Student: The target is a DUF2283 domain-containing protein from Planctomycetota: MKTIKILEKKENLDWDYDEDADVLYISIGEPTKAVSVDVGEGVIVRYSEEKGEVVGLTIIGVKEKTLSAIREKS

The starting antibody Fv, numbered sequentially along each chain, is: VH: EVQLVESGGGLVQPKGSLKLSCAASGFTFSDSRMNWVRQAPGKGLEWVARINRKISNGVTYYADSVKDRFTISRDDSQSMLYLQMNNLKTEDTAMYYCVRREKFYWGQGTSVTVSS VL: DIQMTQSPASLSASVGETVTITCRASGNIYYILAWFQQKQGKSPQLLVYNTNKLKDGVPSRFSGSGSGTQYSLKINSLQPEDFGSYYCQHTFFEHYTFGGGTKLEIK

Modelled complex:
């Protein structure tokens, strides 16, 4: 069984927010070739097949999810 | 109103260098993600490079065709975007546009001709 | 990198006709796709972003659709000012690649 590395490196953590699309991109390490794996609920994992590790996360609908959650509590 | 004004284009010989500038106004430049896009004469649009906000560590991305030859940079205090182009090739001949990702605002372009 | 294949490369149509331009992505771009119009001698201008959202001021005869890897721009009831070139672009992380373009000409 292949061991997949998730959040084991804590360096070169970067983020980027696309306001028009309401998408948050989180990158781990140097930019590298990766495939997108949809894990549900608007969360997409960027996975490097070469390195066997997660190199990023993409969250679709960040602001909308947040607003919906806050409105339910107040 | 949002304005993006490119400059620095011109005629340059192969293997030469040229630095393009884009002066931005009408928005908070530091909140922007900026791009360079080019269009060779009679051809389509080609994305060249982009740079994230400084708060996102100013991470840069390049098209494979220009990687290691071009450098995108920004000066938020002057509201300026730059493209340093080194080791220029004839296939780099194009109109170069400055593009703000937020709402996709385009400048008018600056022309670069790489010719012997 | 995700490549965009746009078709057709050129299209002839008459005023009043309806046309459809298609872009196919080499991988899922999750609706993060824009359409631009470029008139001869001018900078491109945004028509549609996020697949189906019209930029303010764009006529409602323009519409976008699609999901996954297949996206389309539809122009209903063509007007004389709609002739020109059209490009799709994805802006889904890393490289913001364009389709090859479609030149829309009067028949």
């Amino acid at each position: 069984m292949k061991t997949i590395k998730i959040l084991e490196k804590k360096e070169n953590l970067d983020w980027d927010y696309d306001e028009d699309a309401d998408v948050l991109y989180i990158s781990i390490g140097e930019p590298t070739k990766a495939v997108s794996v949809d894990v549900g609920e608007g969360v997409i994992v960027r996975y490097s097949e070469e390195k066997g590790e997660v190199v990023g996360l993409t969250i679709i609908g960040v602001k909308e999810k947040t607003l919906s959650a806050i409105r339910e509590k107040s | 109103e949002v304005q993006l004004v490119e400059s620095g284009g011109g005629l340059v010989q192969p293997k030469g260098s040229l630095k393009l500038s884009c002066a931005a106004s009408g928005f908070t430049f530091s909140d922007s993600r900026m791009n360079w896009v080019r269009q060779a004469p009679g051809k389509g649009l080609e994305w060249v490079a982009r740079i994230n906000r400084k708060i996102s560590n100013g991470v840069t991305y390049y098209a494979d065709s220009v990687k290691d030859r071009f450098t995108i940079s920004r000066d938020d205090s002057q509201s300026m975007l730059y493209l340093q182009m080194n080791n220029l090739k004839t296939e780099d001949t194009a109109m170069y546009y400055c593009v703000r990702r937020e709402k996709f605002y385009w400048g008018q372009g600056t022309s670069v001709t790489v010719s012997s | 990198d995700i490549q965009m294949t746009q078709s057709p490369a050129s299209l002839s149509a008459s005023v009043g006709e309806t046309v459809t331009i298609t872009c196919r992505a080499s991988g899922n771009i999750y609706y993060i796709l824009a359409w631009f119009q470029q008139k001869q001698g001018k900078s491109p201008q945004l028509l549609v972003y996020n697949t189906n959202k019209l930029k303010d001021g764009v006529p409602s005869r323009f519409s976008g659709s699609g999901s996954g890897t297949q996206y389309s721009l539809k122009i209903n009831s063509l007007q004389p000012e709609d002739f020109g070139s059209y490009y799709c672009q994805h802006t889904f992380f890393e490289h913001y690649t364009f389709g090859g373009g479609t030149k829309l000409e009067i028949k």

Tutor: Every structure and outcome here is a prediction, and none comes from a measurement.

Student: The first trial is heavy-chain S56T, at a serine that hydrogen-bonds to the backbone of target W15. What happens?

Tutor: By the model, it is about as likely to bind as the start, which remains the current lead. Threonine keeps the hydrogen bond and also rests against W15, but its extra methyl group seems to add little.

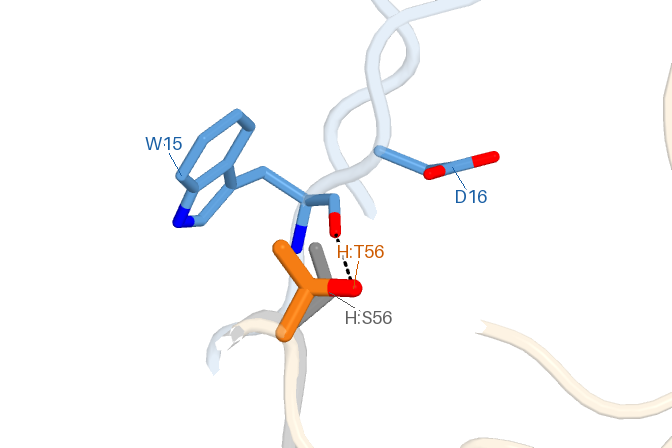
Heavy-chain S56T, with the old side chain gray, the new one orange, and target W15 and D16 blue. Dashes in these pictures mark polar contacts in a single prediction; the description keeps to bonds found in a majority of the models.

Student: Light-chain Y30 lies against target I44 and I60. What does Y30R do?

Tutor: The calculation neither favors nor disfavors it, so tyrosine stays. Arginine keeps both contacts and forms a salt bridge with target D38, while light-chain F92 reaches I60. The new charge pair may only repay the cost of shedding water.

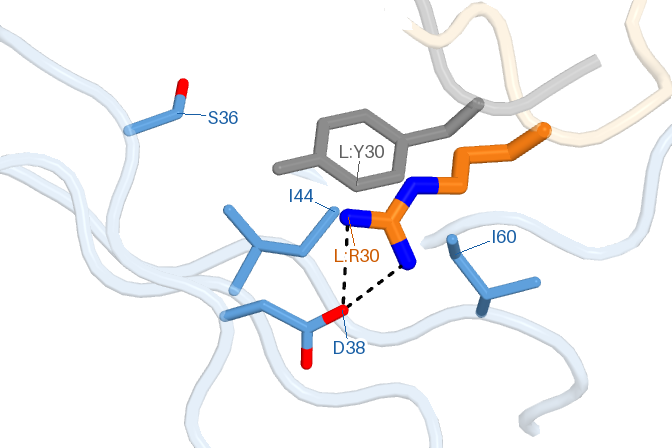
Light-chain Y30R with target D38, I44 and I60.

Student: And light-chain N50K? The asparagine touches target A21 and hydrogen-bonds to the backbone of D20.

Tutor: Expected binding strength is about the same, and the substitution is dropped. Lysine still touches A21 and bonds to that residue's backbone instead, without forming a salt bridge. Heavy-chain R50 and N52 lose contact with target D16.

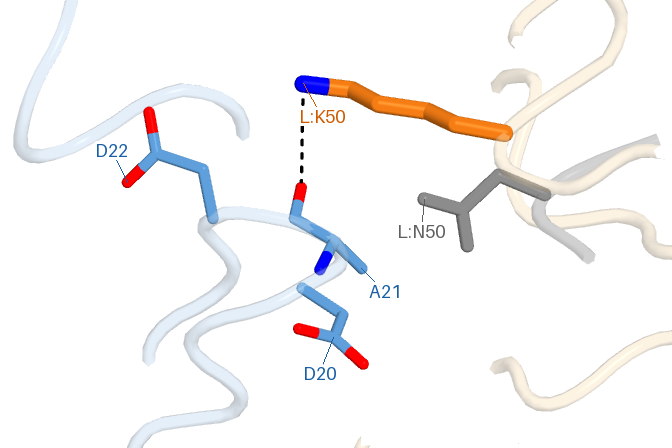
Light-chain N50K with target D20, A21 and D22.

Student: Light-chain F92 sits against target Y25 and T58. How does F92W fare?

Tutor: It is no more likely to bind, by the model, and is set aside. Tryptophan covers the same residues plus target I44 and I60, so wider hydrophobic coverage alone appears insufficient.

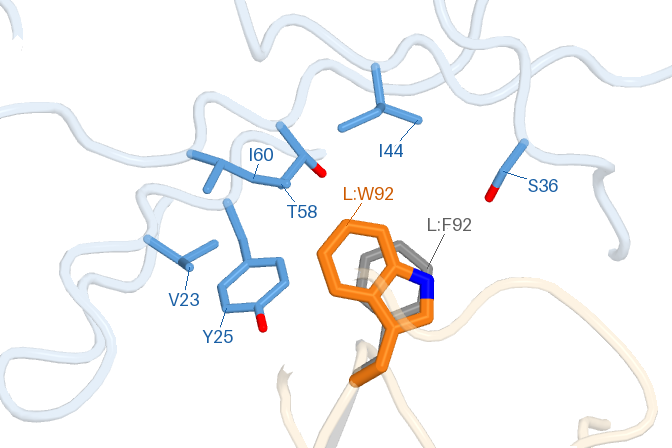
Light-chain F92W with target Y25, I44, T58 and I60.

Student: Its neighbor, light-chain F93, touches target Y25 and R46. What about F93V?

Tutor: The calculation has no real preference, so the current lead stands. Valine touches only R46. Heavy-chain R50 also loses its salt bridge to target D16, and heavy-chain K103 its backbone hydrogen bond to target D20. The aromatic ring looks dispensable.

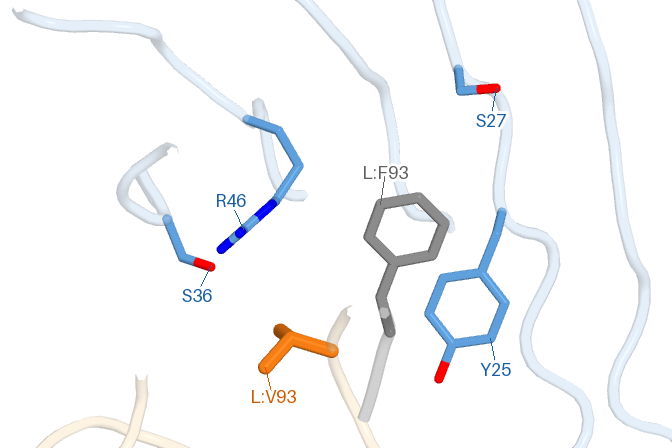
Light-chain F93V with target Y25 and R46.

Student: Heavy-chain R53 hydrogen-bonds to the backbone of target Y17 and forms a salt bridge with E19. What comes of R53K?

Tutor: This is expected to be a stronger binder and becomes the current lead. Lysine keeps the backbone bond but loses the salt bridge, and heavy-chain E102 no longer lies near target E19. Less repulsion between those acids might help, though the contacts do not clearly explain the gain.

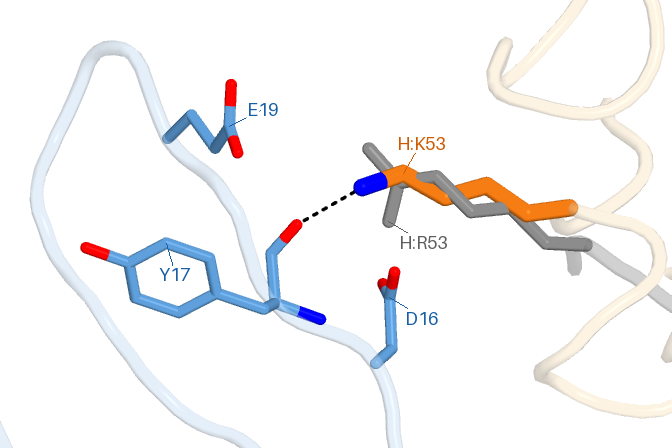
Heavy-chain R53K with target D16, Y17 and E19.

Student: Next is heavy-chain K103E/light-chain F93G. The lysine meets target D20 through packing, a salt bridge and a backbone hydrogen bond. The phenylalanine touches target Y25 and R46, and its backbone bonds to Y25.

Tutor: By the model, the pair is about as likely to bind as the current lead, so neither is kept. Both positions retain only their backbone hydrogen bonds, and heavy-chain R33 gains a bond to the backbone of target Y17. These side chains may matter little, or their effects may cancel.

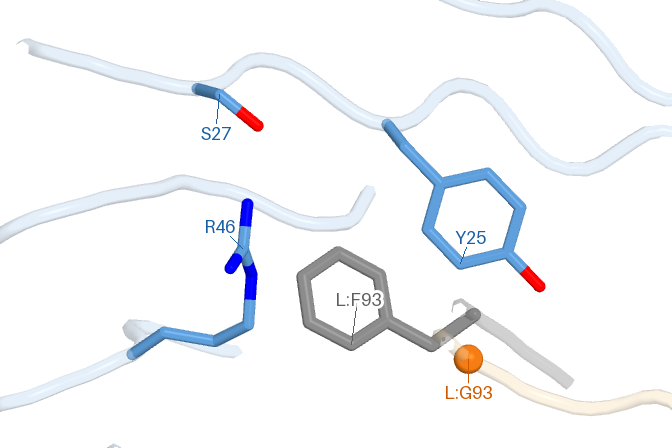
Light-chain F93G with target Y25, S27 and R46.

Student: Heavy-chain N52 rests against target D16. What does N52K bring?

Tutor: The calculation disfavors it, and asparagine stays. Lysine still touches D16 and forms a salt bridge with target D14, but heavy-chain R33 loses its bridge to D16 and heavy-chain N57 its hydrogen bond to D14. The added charge probably competes for acids that already have partners.

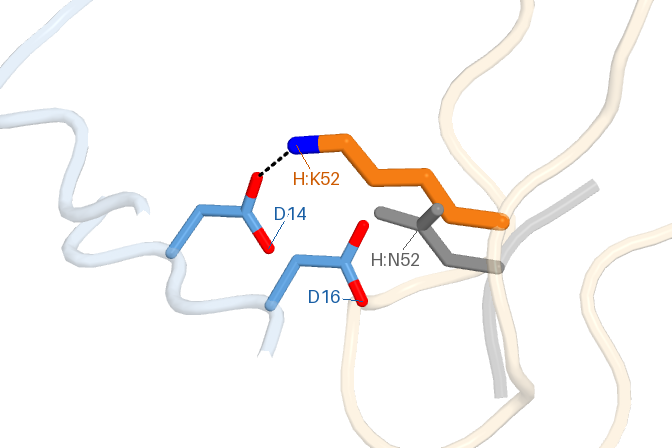
Heavy-chain N52K with target D14 and D16.

Student: Light-chain T91 only grazes target D18 and Y25. How about T91W?

Tutor: It is expected to be neither a stronger nor a weaker binder, and is not adopted. Tryptophan hydrogen-bonds to D18 and touches target A21. However, heavy-chain N52 leaves target D16 and light-chain F92 leaves Y25, so gains and losses may balance.

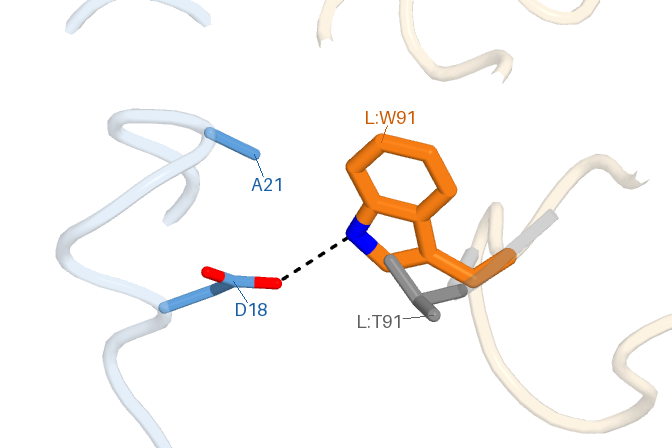
Light-chain T91W with target D18 and A21.

Student: What about light-chain F92L/F93G? In the current lead, F92 touches target Y25, I44 and T58, while F93 touches Y25 and R46 and bonds to Y25 through its backbone.

Tutor: The pair is more likely to bind, by the model, and joins heavy-chain R53K in the current lead. Leucine touches target I60 instead, glycine keeps the backbone bond, and light-chain Y30 shifts from target I44 to G42. Target E19 is again bridged to heavy-chain position 53 and close to heavy-chain E102. Removing two bulky rings may let the loops settle better, but neither substitution can take sole credit.

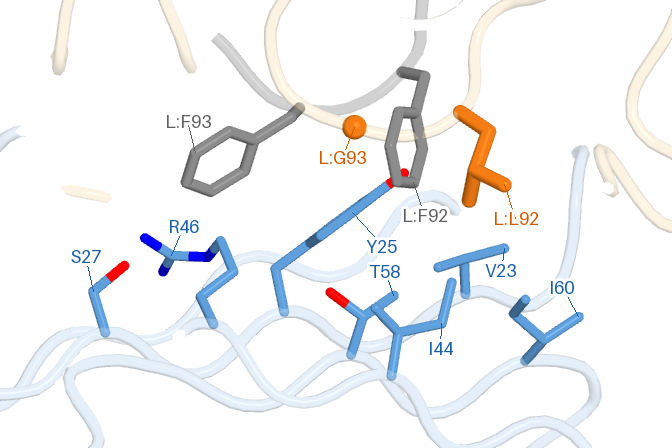
Light-chain F92L/F93G with target Y25, I44, R46, T58 and I60.

Student: Light-chain Y30 now hydrogen-bonds to target D38 and lies against G42 and I60. What does Y30Q do?

Tutor: A weaker binder is expected, so tyrosine remains. Glutamine keeps only the I60 contact, and light-chain Y31 loses its bond to the backbone of target G61. Since arginine is tolerated in the starting design, the position may need enough reach to engage D38 while packing, with or without a ring.

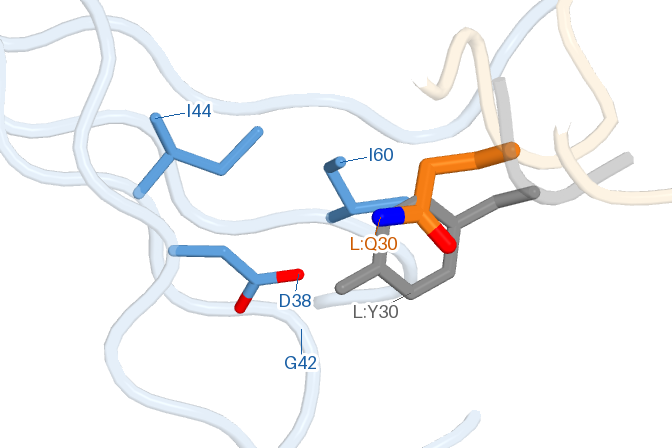
Light-chain Y30Q with target D38, G42 and I60.

Student: And light-chain N28L/L92F? N28 just brushes target D38, and L92 touches target I60.

Tutor: This pair is disfavored by the calculation and discarded. L28 makes no lasting contact, while F92 returns to target Y25, I44 and T58. Light-chain Y30 slips from target G42 back to I44, and light-chain Y31 loses hold of target A21. The ring may displace that neighboring loop, though N28L could also be responsible.

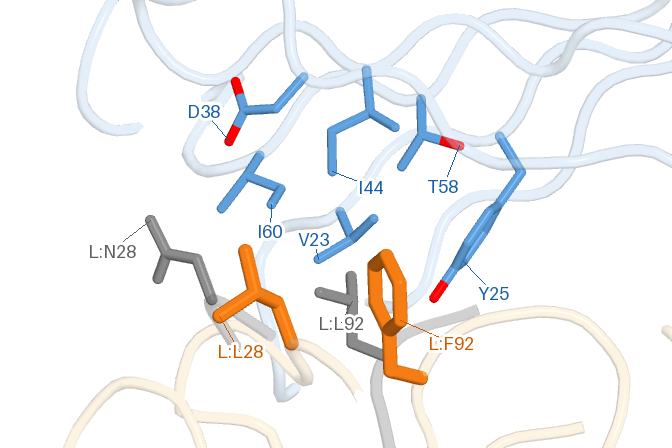
Light-chain N28L/L92F with target Y25, D38, I44, T58 and I60.

Student: Heavy-chain R33 forms salt bridges with target D16 and D18 and leans on D18. What happens with R33K?

Tutor: By the model, binding is about equally likely, and arginine stays. Lysine keeps both bridges and leans on D16, suggesting that either positive side chain serves. Heavy-chain K53 and E102 both disengage from target E19, so separating those acids does not guarantee a gain.

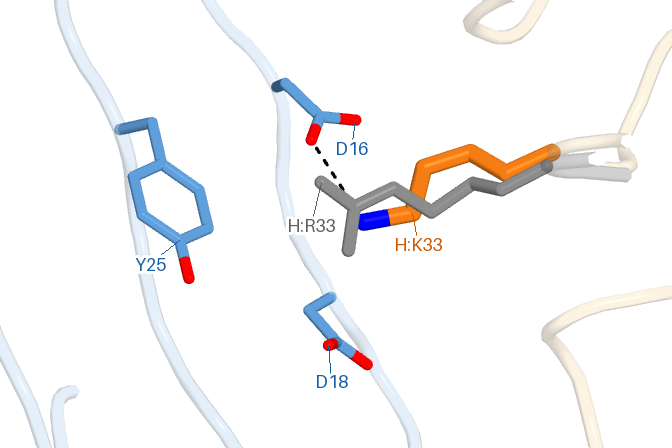
Heavy-chain R33K with target D16 and D18.

Student: Light-chain I32 nestles against target A21, V23 and I60. How does I32V compare?

Tutor: The calculation favors neither, so the current lead holds. The shorter valine touches only A21, but light-chain L92 picks up V23 and light-chain Y30 settles against target D38, which may compensate.

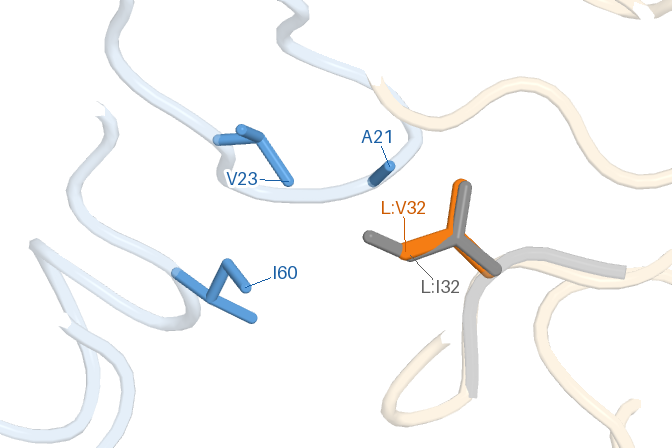
Light-chain I32V with target A21, V23 and I60.

Student: Light-chain E94 has a salt bridge with target R46. What about E94F?

Tutor: It is expected to be a similarly strong binder, and glutamate is retained. Phenylalanine lies against target Y25 and R46, apparently trading the charge pair for packing of comparable worth.

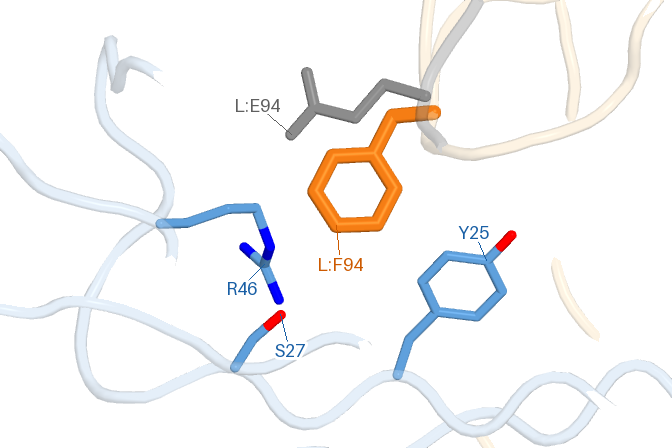
Light-chain E94F with target Y25, S27 and R46.

Student: Which design is best overall?

Tutor: The one carrying heavy-chain R53K and light-chain F92L/F93G. By the model, it is far more likely to bind than the start, and its interface is predicted with moderate confidence. Its sequence is: VH: EVQLVESGGGLVQPKGSLKLSCAASGFTFSDSRMNWVRQAPGKGLEWVARINKKISNGVTYYADSVKDRFTISRDDSQSMLYLQMNNLKTEDTAMYYCVRREKFYWGQGTSVTVSS VL: DIQMTQSPASLSASVGETVTITCRASGNIYYILAWFQQKQGKSPQLLVYNTNKLKDGVPSRFSGSGSGTQYSLKINSLQPEDFGSYYCQHTLGEHYTFGGGTKLEIK

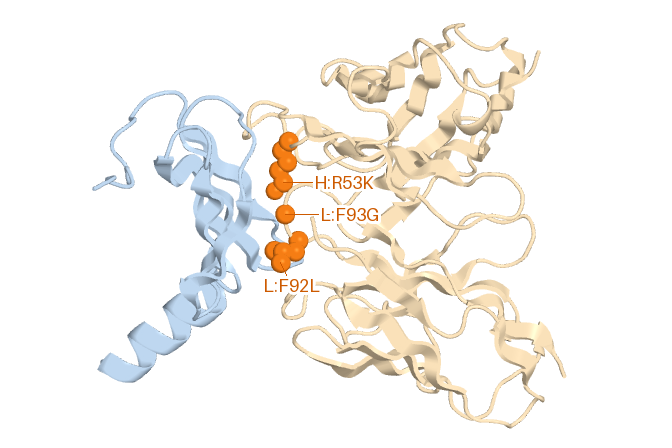
The final complex, with the target pale blue, the binder pale orange, and side chains that differ from the start as orange spheres.

Student: So what does this target want from a binder?

Tutor: The predictions favor positive side chains facing its acidic stretch: arginine or lysine at heavy-chain 33 for target D16 and D18, and lysine over arginine at heavy-chain 53, beside target Y17 and E19. Heavy-chain R101 bridges target D18 and D20, though no trial varies it. Heavy-chain I55, S56 and N57 add packing and hydrogen bonds along target D14 to D16, with threonine also acceptable at 56.

On the light chain, they favor a long side chain at 30 that spans target D38 and I60, and an aliphatic one at 32 against target A21. Light-chain Y31 supplies hydrogen bonds to the target backbone. Leucine and glycine together are preferred to two phenylalanines at light-chain 92 and 93, while 94 can meet target R46 through either charge or packing.

They argue against lysine at heavy-chain 52, glutamine at light-chain 30, and light-chain N28L/L92F. Tryptophan at light-chain 91 or 92 brings no predicted gain, so fitting in with neighboring residues appears to matter more than adding contacts.